# Mutations in a minibinder designed against IscR

A phenylalanine, the only one in the site, sat on a target strand just past a glycine-rich loop, near a helix bearing lysines and an arginine. The target was IscR, a helix-turn-helix transcriptional regulator from Bacillota, and the binder had 92 residues. All structures and outcomes described here were computed, and none was measured.

Target sequence: MHMKTGVEQSVYALVLLNMLPDKAVLPGEAISQQLGTSVTYFQKLLRKLVTADIITSVPGIKGGFRLKKKPEDIRVYDVYLAVEGQQSLYSSNGILVDLLDLEKEESCCLLSDLMEEAESSWKAVLKRETIASLSEEMCGERFKDKVAALEEWINNKMVI

Starting binder: NYYSQLPPEYQQELKYYAKRYQQAEEEGDEELSNEQFERFYNVLVQGAQFYQQQYQQAQQQGDEERMEETLEQMLYFKYMAEYDFDFEEILQ

Predicted structure:
Amino acid sequence: MHMKTGVEQSVYALVLLNMLPDKAVLPGEAISQQLGTSVTYFQKLLRKLVTADIITSVPGIKGGFRLKKKPEDIRVYDVYLAVEGQQSLYSSNGILVDLLDLEKEESCCLLSDLMEEAESSWKAVLKRETIASLSEEMCGERFKDKVAALEEWINNKMVI
Amino acid sequence: NYYSQLPPEYQQELKYYAKRYQQAEEEGDEELSNEQFERFYNVLVQGAQFYQQQYQQAQQQGDEERMEETLEQMLYFKYMAEYDFDFEEILQ
Repeated sequence: MHMKTGVEQSVYALVLLNMLPDKAVLPGEAISQQLGTSVTYFQKLLRKLVTADIITSVPGIKGGFRLKKKPEDIRVYDVYLAVEGQQSLYSSNGILVDLLDLEKEESCCLLSDLMEEAESSWKAVLKRETIASLSEEMCGERFKDKVAALEEWINNKMVI
Repeated sequence: NYYSQLPPEYQQELKYYAKRYQQAEEEGDEELSNEQFERFYNVLVQGAQFYQQQYQQAQQQGDEERMEETLEQMLYFKYMAEYDFDFEEILQ
């Protein structure tokens, strides 16, 4: 199981949106420019985040996006599901059935239980992190000067 | 929804790309998915541009009724392109 670039872009888009003051929005084009991704591809990601009720769109000339859920309620796992959907780490190809000449009632796969355990462990890691926790870590003392520049960029691009 | 307010030829073209996008997503074909989404999005952008031009023509002619109609159509396309469409609703 691997995390595609779109999940990473979506997580950091949500971190940017978490920096907005109340009632403000960021236009999708501004976010895509800051993340260095194409506008069209990023619109696809935004659409998936809207469908999952993670963000909301505000229509009109002064339109844009903002968080819909509280950042502490948005797990990295929720972003992964929104962007990639339900994914199985393993899907049986029936080799054990063929190897042992099993009847249809005997159909099984020994690797399924093992791979389900691995998948559950991977998901558990992603469920522990939230947009709030990532934002708090980014905005700590370590990146203070870099975040200040980002905050100024947001103030310049946001729409109230 | 704004999709149902678009002219039928645009609805048909958008539905075509929405079907191909959905199939590509189900098959895990990310390259085809991105291509079909881009084509879908460009239909919305081109529709908005077309009705913007129609609005400007109506404005030059002083045709207030056509100005209102073309502005409304332009906004449906623009609104969908920027903020509001659902592939499952389009494909029902």

Each variant was compared with the parent sequence, the best design up to that point. Mutated positions all belong to the binder.

## The binder's C-terminal region and helix 2

Tyr41 to Phe in helix 2, together with Tyr83 to Arg in the loop after helix 3, was predicted to be harmful. The pair removed a hydroxyl and exchanged an aromatic ring for a flexible cation, and their effects could not be separated. Neither this variant nor the starting design could be placed reliably on the target.

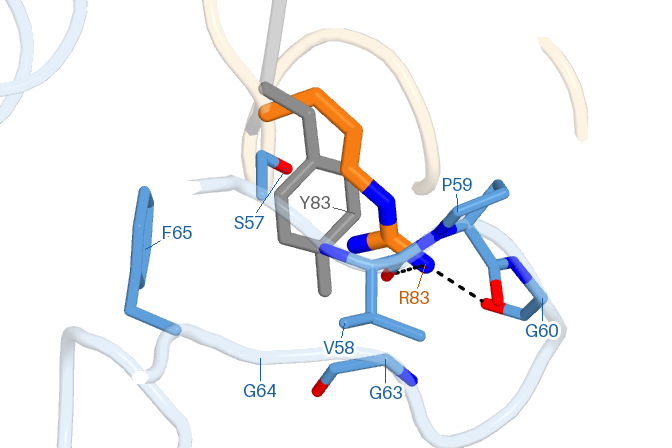
Tyr83 to Arg near target Ser57 to Gly60 and Gly63 to Phe65, with the old side chain gray, the new one orange and the target's residues blue. Dashes in these pictures mark polar contacts in a single prediction; the text goes by what most predictions agree on, which may be fewer bonds.

Tyr79 to Met, in helix 3, was predicted to be harmless, ranking about level with the parent sequence. Replacing the ring with a flexible thioether left the binding mode unresolved.

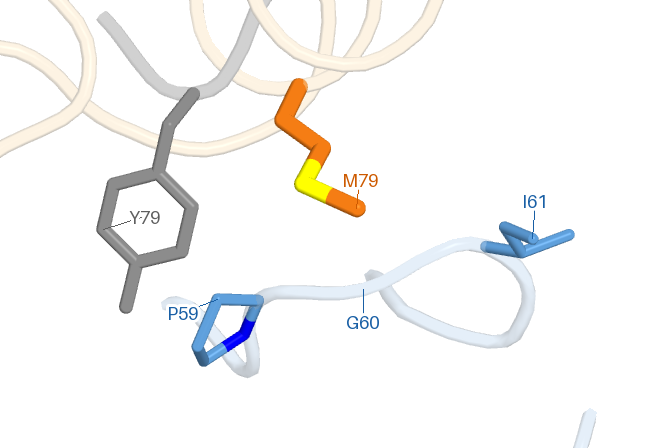
Tyr79 to Met beside target Pro59, Gly60 and Ile61.

Phe87 to Ala, in helix 4, ranked lower. No dependable contacts were available to explain this, although losing most of a large nonpolar side chain may have weakened local packing.

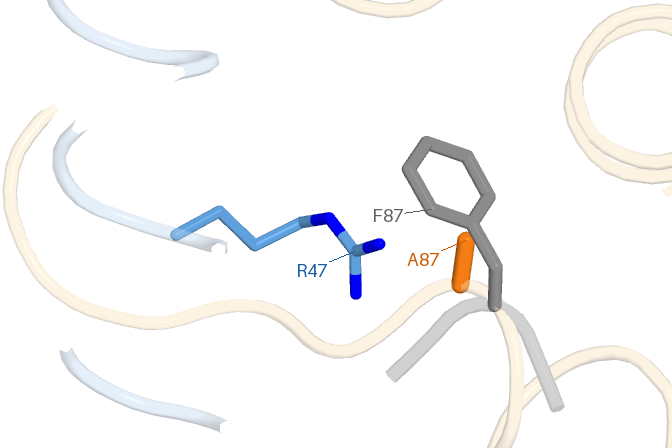
Phe87 to Ala beside target Arg47.

Asp86 to Ser left predicted binding essentially unchanged. The loop lost a negative charge but kept a small polar residue, and the binder's position remained uncertain.

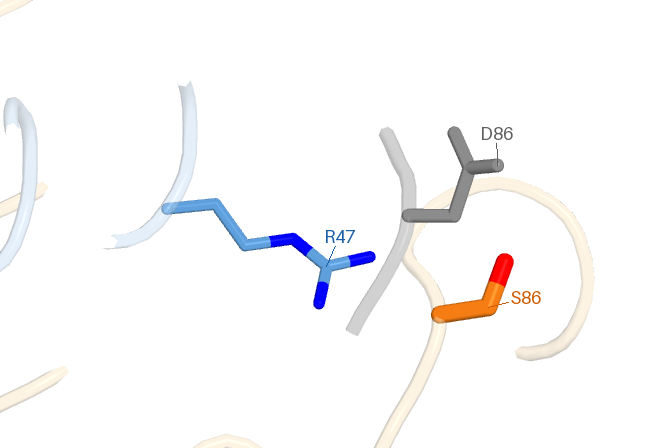
Asp86 to Ser beside target Arg47.

The combination of Asn34 to Leu and Phe37 to Glu was computed to be unfavorable. It swapped polar and nonpolar character at neighboring turns of helix 2. With no trustworthy pose, the loss could not be traced to either mutation.

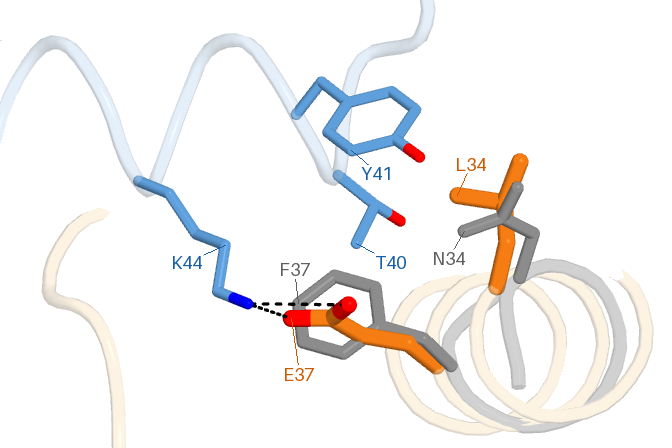
Asn34 to Leu and Phe37 to Glu near target Thr40, Tyr41 and Lys44, with the old binder laid onto the new pose.

Ser33 to Gly was predicted to diminish binding. The pose was again unresolved, but glycine lacks serine's hydroxyl and tends to loosen helices, either of which could have mattered in helix 2.

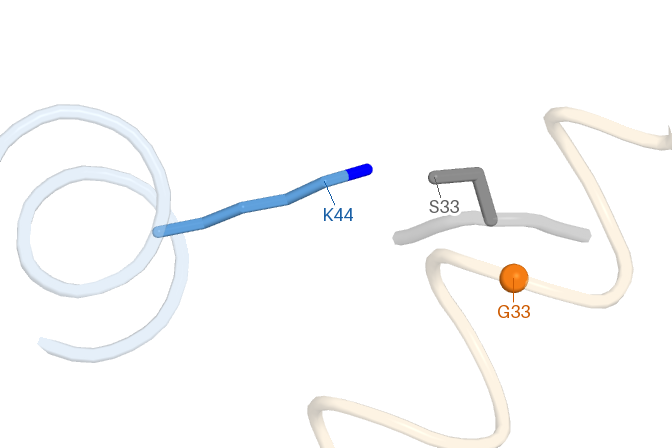
Ser33 to Gly beside target Lys44.

Glu30 to Thr, earlier in the same helix, ranked lower. Beta-branched threonine generally suits helices less well than glutamate, a possible cause that no reliable contacts could confirm.

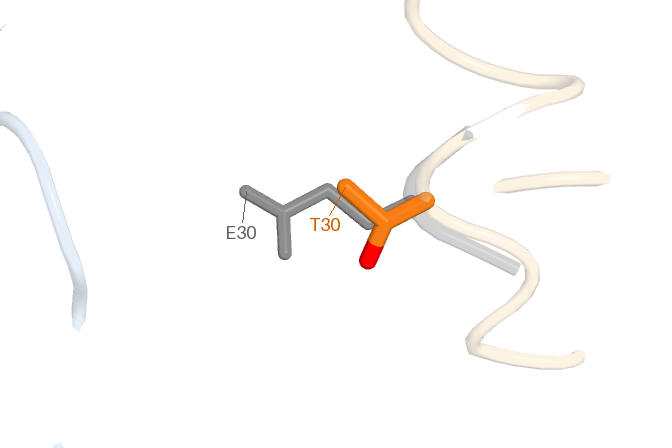
Glu30 to Thr, with the old binder laid onto the new pose and no target residue close enough to draw.

Phe85 to Tyr was computed to be neutral. This loop position kept its aromatic ring and gained a hydroxyl, without settling the binder on the target.

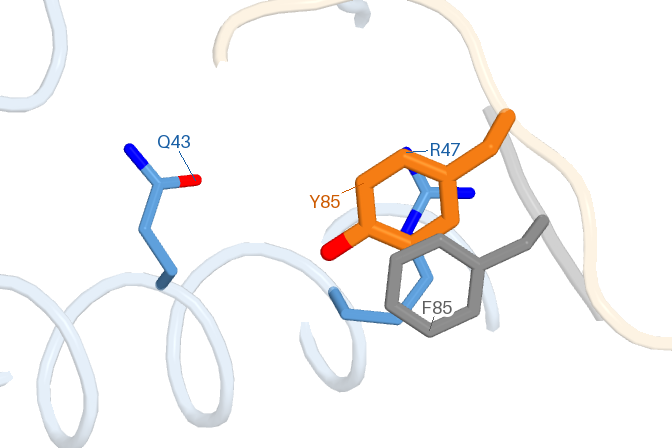
Phe85 to Tyr near target Gln43 and Arg47.

Phe87 to Met was predicted to be harmless, with no clear gain. The pose stayed uncertain, but the contrast with alanine suggested that nonpolar bulk mattered here more than aromaticity.

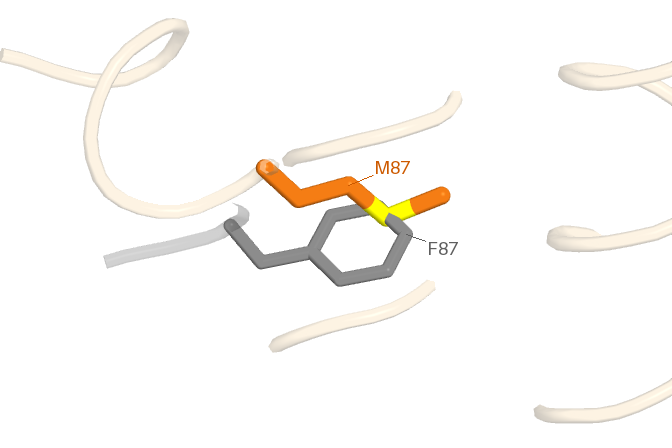
Phe87 to Met, with no target residue close enough to draw.

With Phe37 to Met, the binder was predicted to bind worse, still without a defined pose. Both variants that removed this ring had ranked lower, hinting that a flat aromatic side chain suited the position. The starting design remained the parent sequence.

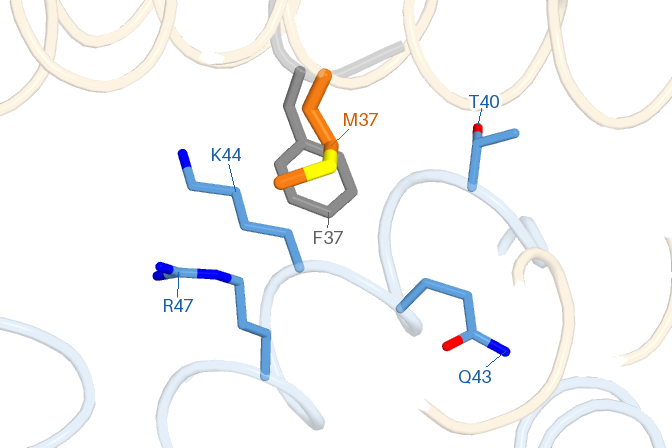
Phe37 to Met among target Thr40, Gln43, Lys44 and Arg47.

## The loop and the end of helix 3

Tyr83 to Trp was predicted to boost binding and was carried forward. Where tyrosine had given no reliable pose, tryptophan lay against target Gln43, Leu46, Arg47 and Phe65 and formed hydrogen bonds with Gln43, including its backbone. The indole offers a broad nonpolar face and an NH donor, a combination that plausibly anchored the binder on this partly polar surface.

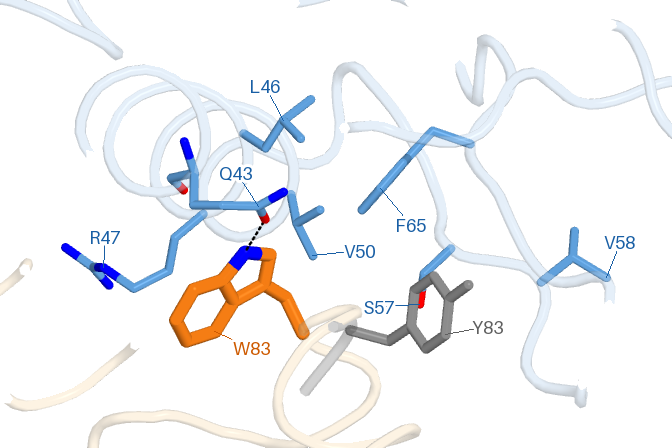
Tyr83 to Trp among target Gln43, Leu46, Arg47, Val50, Ser57, Val58 and Phe65.

Phe85 to Leu, made in the new parent sequence, ranked lower. Phe85 had made no consistent contact with the target, yet with leucine the pose became unreliable. Because tyrosine had been tolerated earlier, an aromatic ring may have helped to shape the loop carrying Trp83.

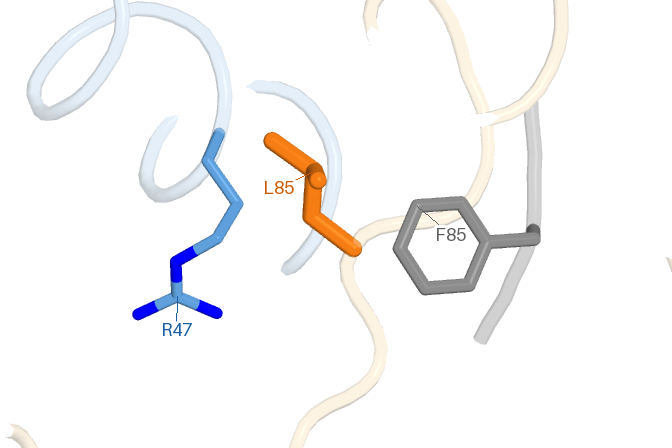
Phe85 to Leu near target Arg47, with the variant laid onto the earlier design's pose.

Ala81 to Gln, in helix 3, was predicted to be helpful and entered the parent sequence. Both residues only grazed target Gln43, so direct contact did not explain the gain. Elsewhere, Trp83 reached target Val50, while binder Tyr41 lost contact with target Thr40 and binder Lys78 with target Ile61. The binder may have shifted to seat its tryptophan more fully.

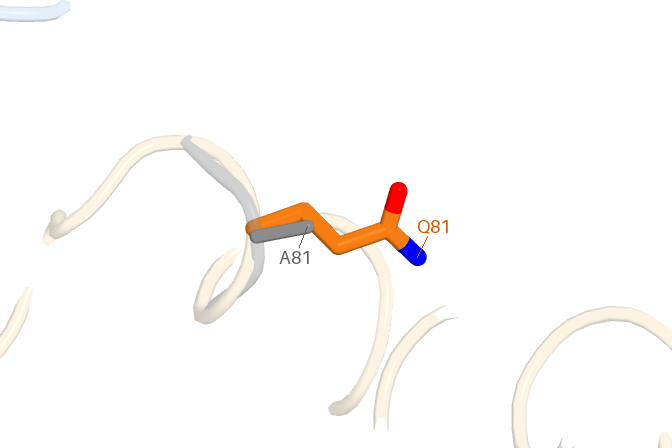
Ala81 to Gln, with no target residue close enough to draw.

Phe85 to Leu, repeated with Gln81 present, was predicted to bind far worse. Once more the phenylalanine had no persistent target contact and the leucine variant had no dependable pose, consistent with a structural role within the binder.

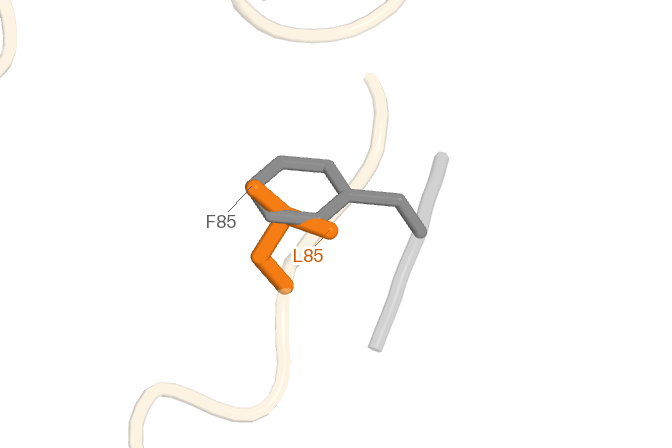
Phe85 to Leu, with the variant laid onto the earlier design's pose and no target residue close enough to draw.

Tyr79 to Gln with Glu82 to Leu, both in helix 3, was computed to be favorable, and the pair was retained. Tyr79 had rested on target Pro59 and Gly60, whereas Gln79 kept the proline contact and hydrogen-bonded to the Gly60 backbone. Glu82 had touched target Gly63 and hydrogen-bonded to its backbone. Leu82 gave up that bond but fitted against target Ser57, Gly63, Gly64 and Phe65, preserving its own backbone hydrogen bond to Ser57. Binder Tyr41 also gained a hydrogen bond to target Glu29.

Glycines leave backbone accessible to an amide, and leucine suits a neighboring phenylalanine, so either mutation could have contributed. Neither was tested alone.

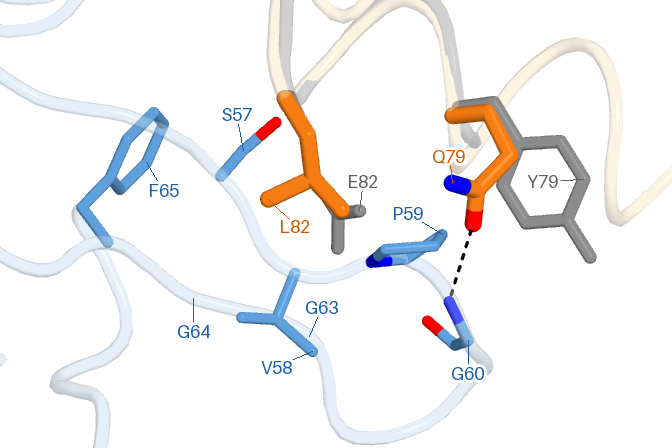
Tyr79 to Gln and Glu82 to Leu against target Ser57 to Gly60 and Gly63 to Phe65.

Trp83 to Phe was predicted to be strongly harmful. Phenylalanine still met target Gln43, Leu46, Arg47 and Phe65, but lost the hydrogen bonds to Gln43 and the reach to Val50. A new contact between binder Leu82 and target Pro59 did not compensate. Since tyrosine had also ranked below tryptophan, the indole's size and the placement of its donor probably both mattered.

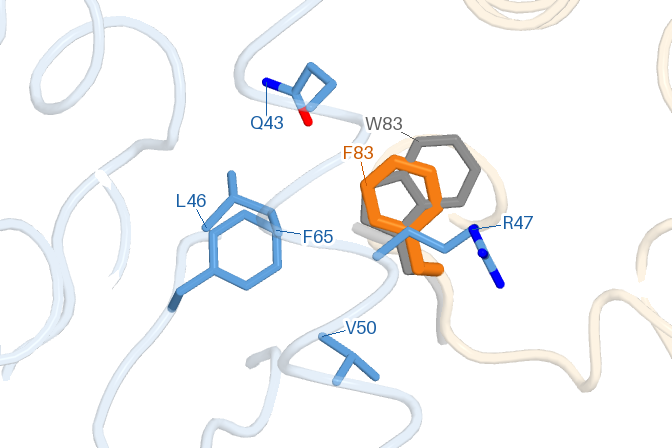
Trp83 to Phe among target Gln43, Leu46, Arg47, Val50 and Phe65.

## The interface as a whole

The best design carried Gln79, Gln81, Leu82 and Trp83. It ranked far higher than the starting design, and its interface was predicted with confidence.

Final binder: NYYSQLPPEYQQELKYYAKRYQQAEEEGDEELSNEQFERFYNVLVQGAQFYQQQYQQAQQQGDEERMEETLEQMLYFKQMQLWDFDFEEILQ

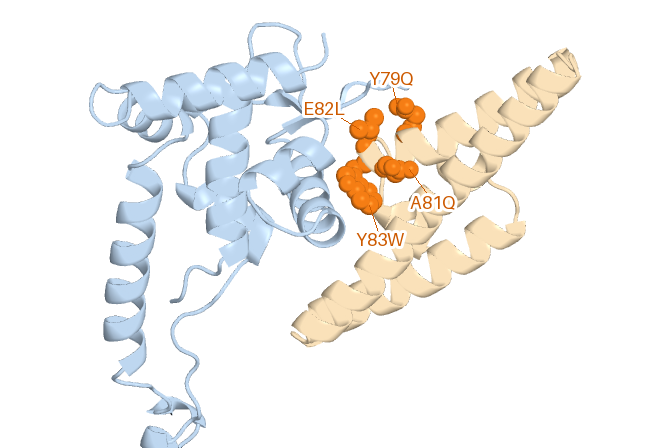
The final complex, with the target pale blue, the binder pale orange and side chains that differ from the start shown as orange spheres.

The predictions favored tryptophan at binder position 83, covering the target surface around Leu46, Val50 and Phe65 while hydrogen-bonding to Gln43. Beside it, they favored a nonpolar residue at 82 paired with an amide at 79 along the target's glycine-rich loop, where binder Leu75 also met Ile61. Glutamine was preferred to alanine at 81, apparently indirectly.

The target's basic helix was met by aromatic and polar groups. Binder Phe37 lay against Gln43, Lys44 and Arg47, and binder Tyr21 and Phe87 also engaged Arg47. Binder Glu25 formed salt bridges with Lys44 and Lys48, while binder Ser33 and Asn34 hydrogen-bonded to Lys44, and binder Tyr41 to Glu29 and Gln43. Of these positions, only 33, 37 and 87 were mutated singly.

The predictions disfavored smaller rings at binder position 83, loss of the ring at 37 or 85, alanine at 87, glycine at 33 and threonine at 30. They favored keeping an aromatic residue at 85 even though it had no lasting contact with the target.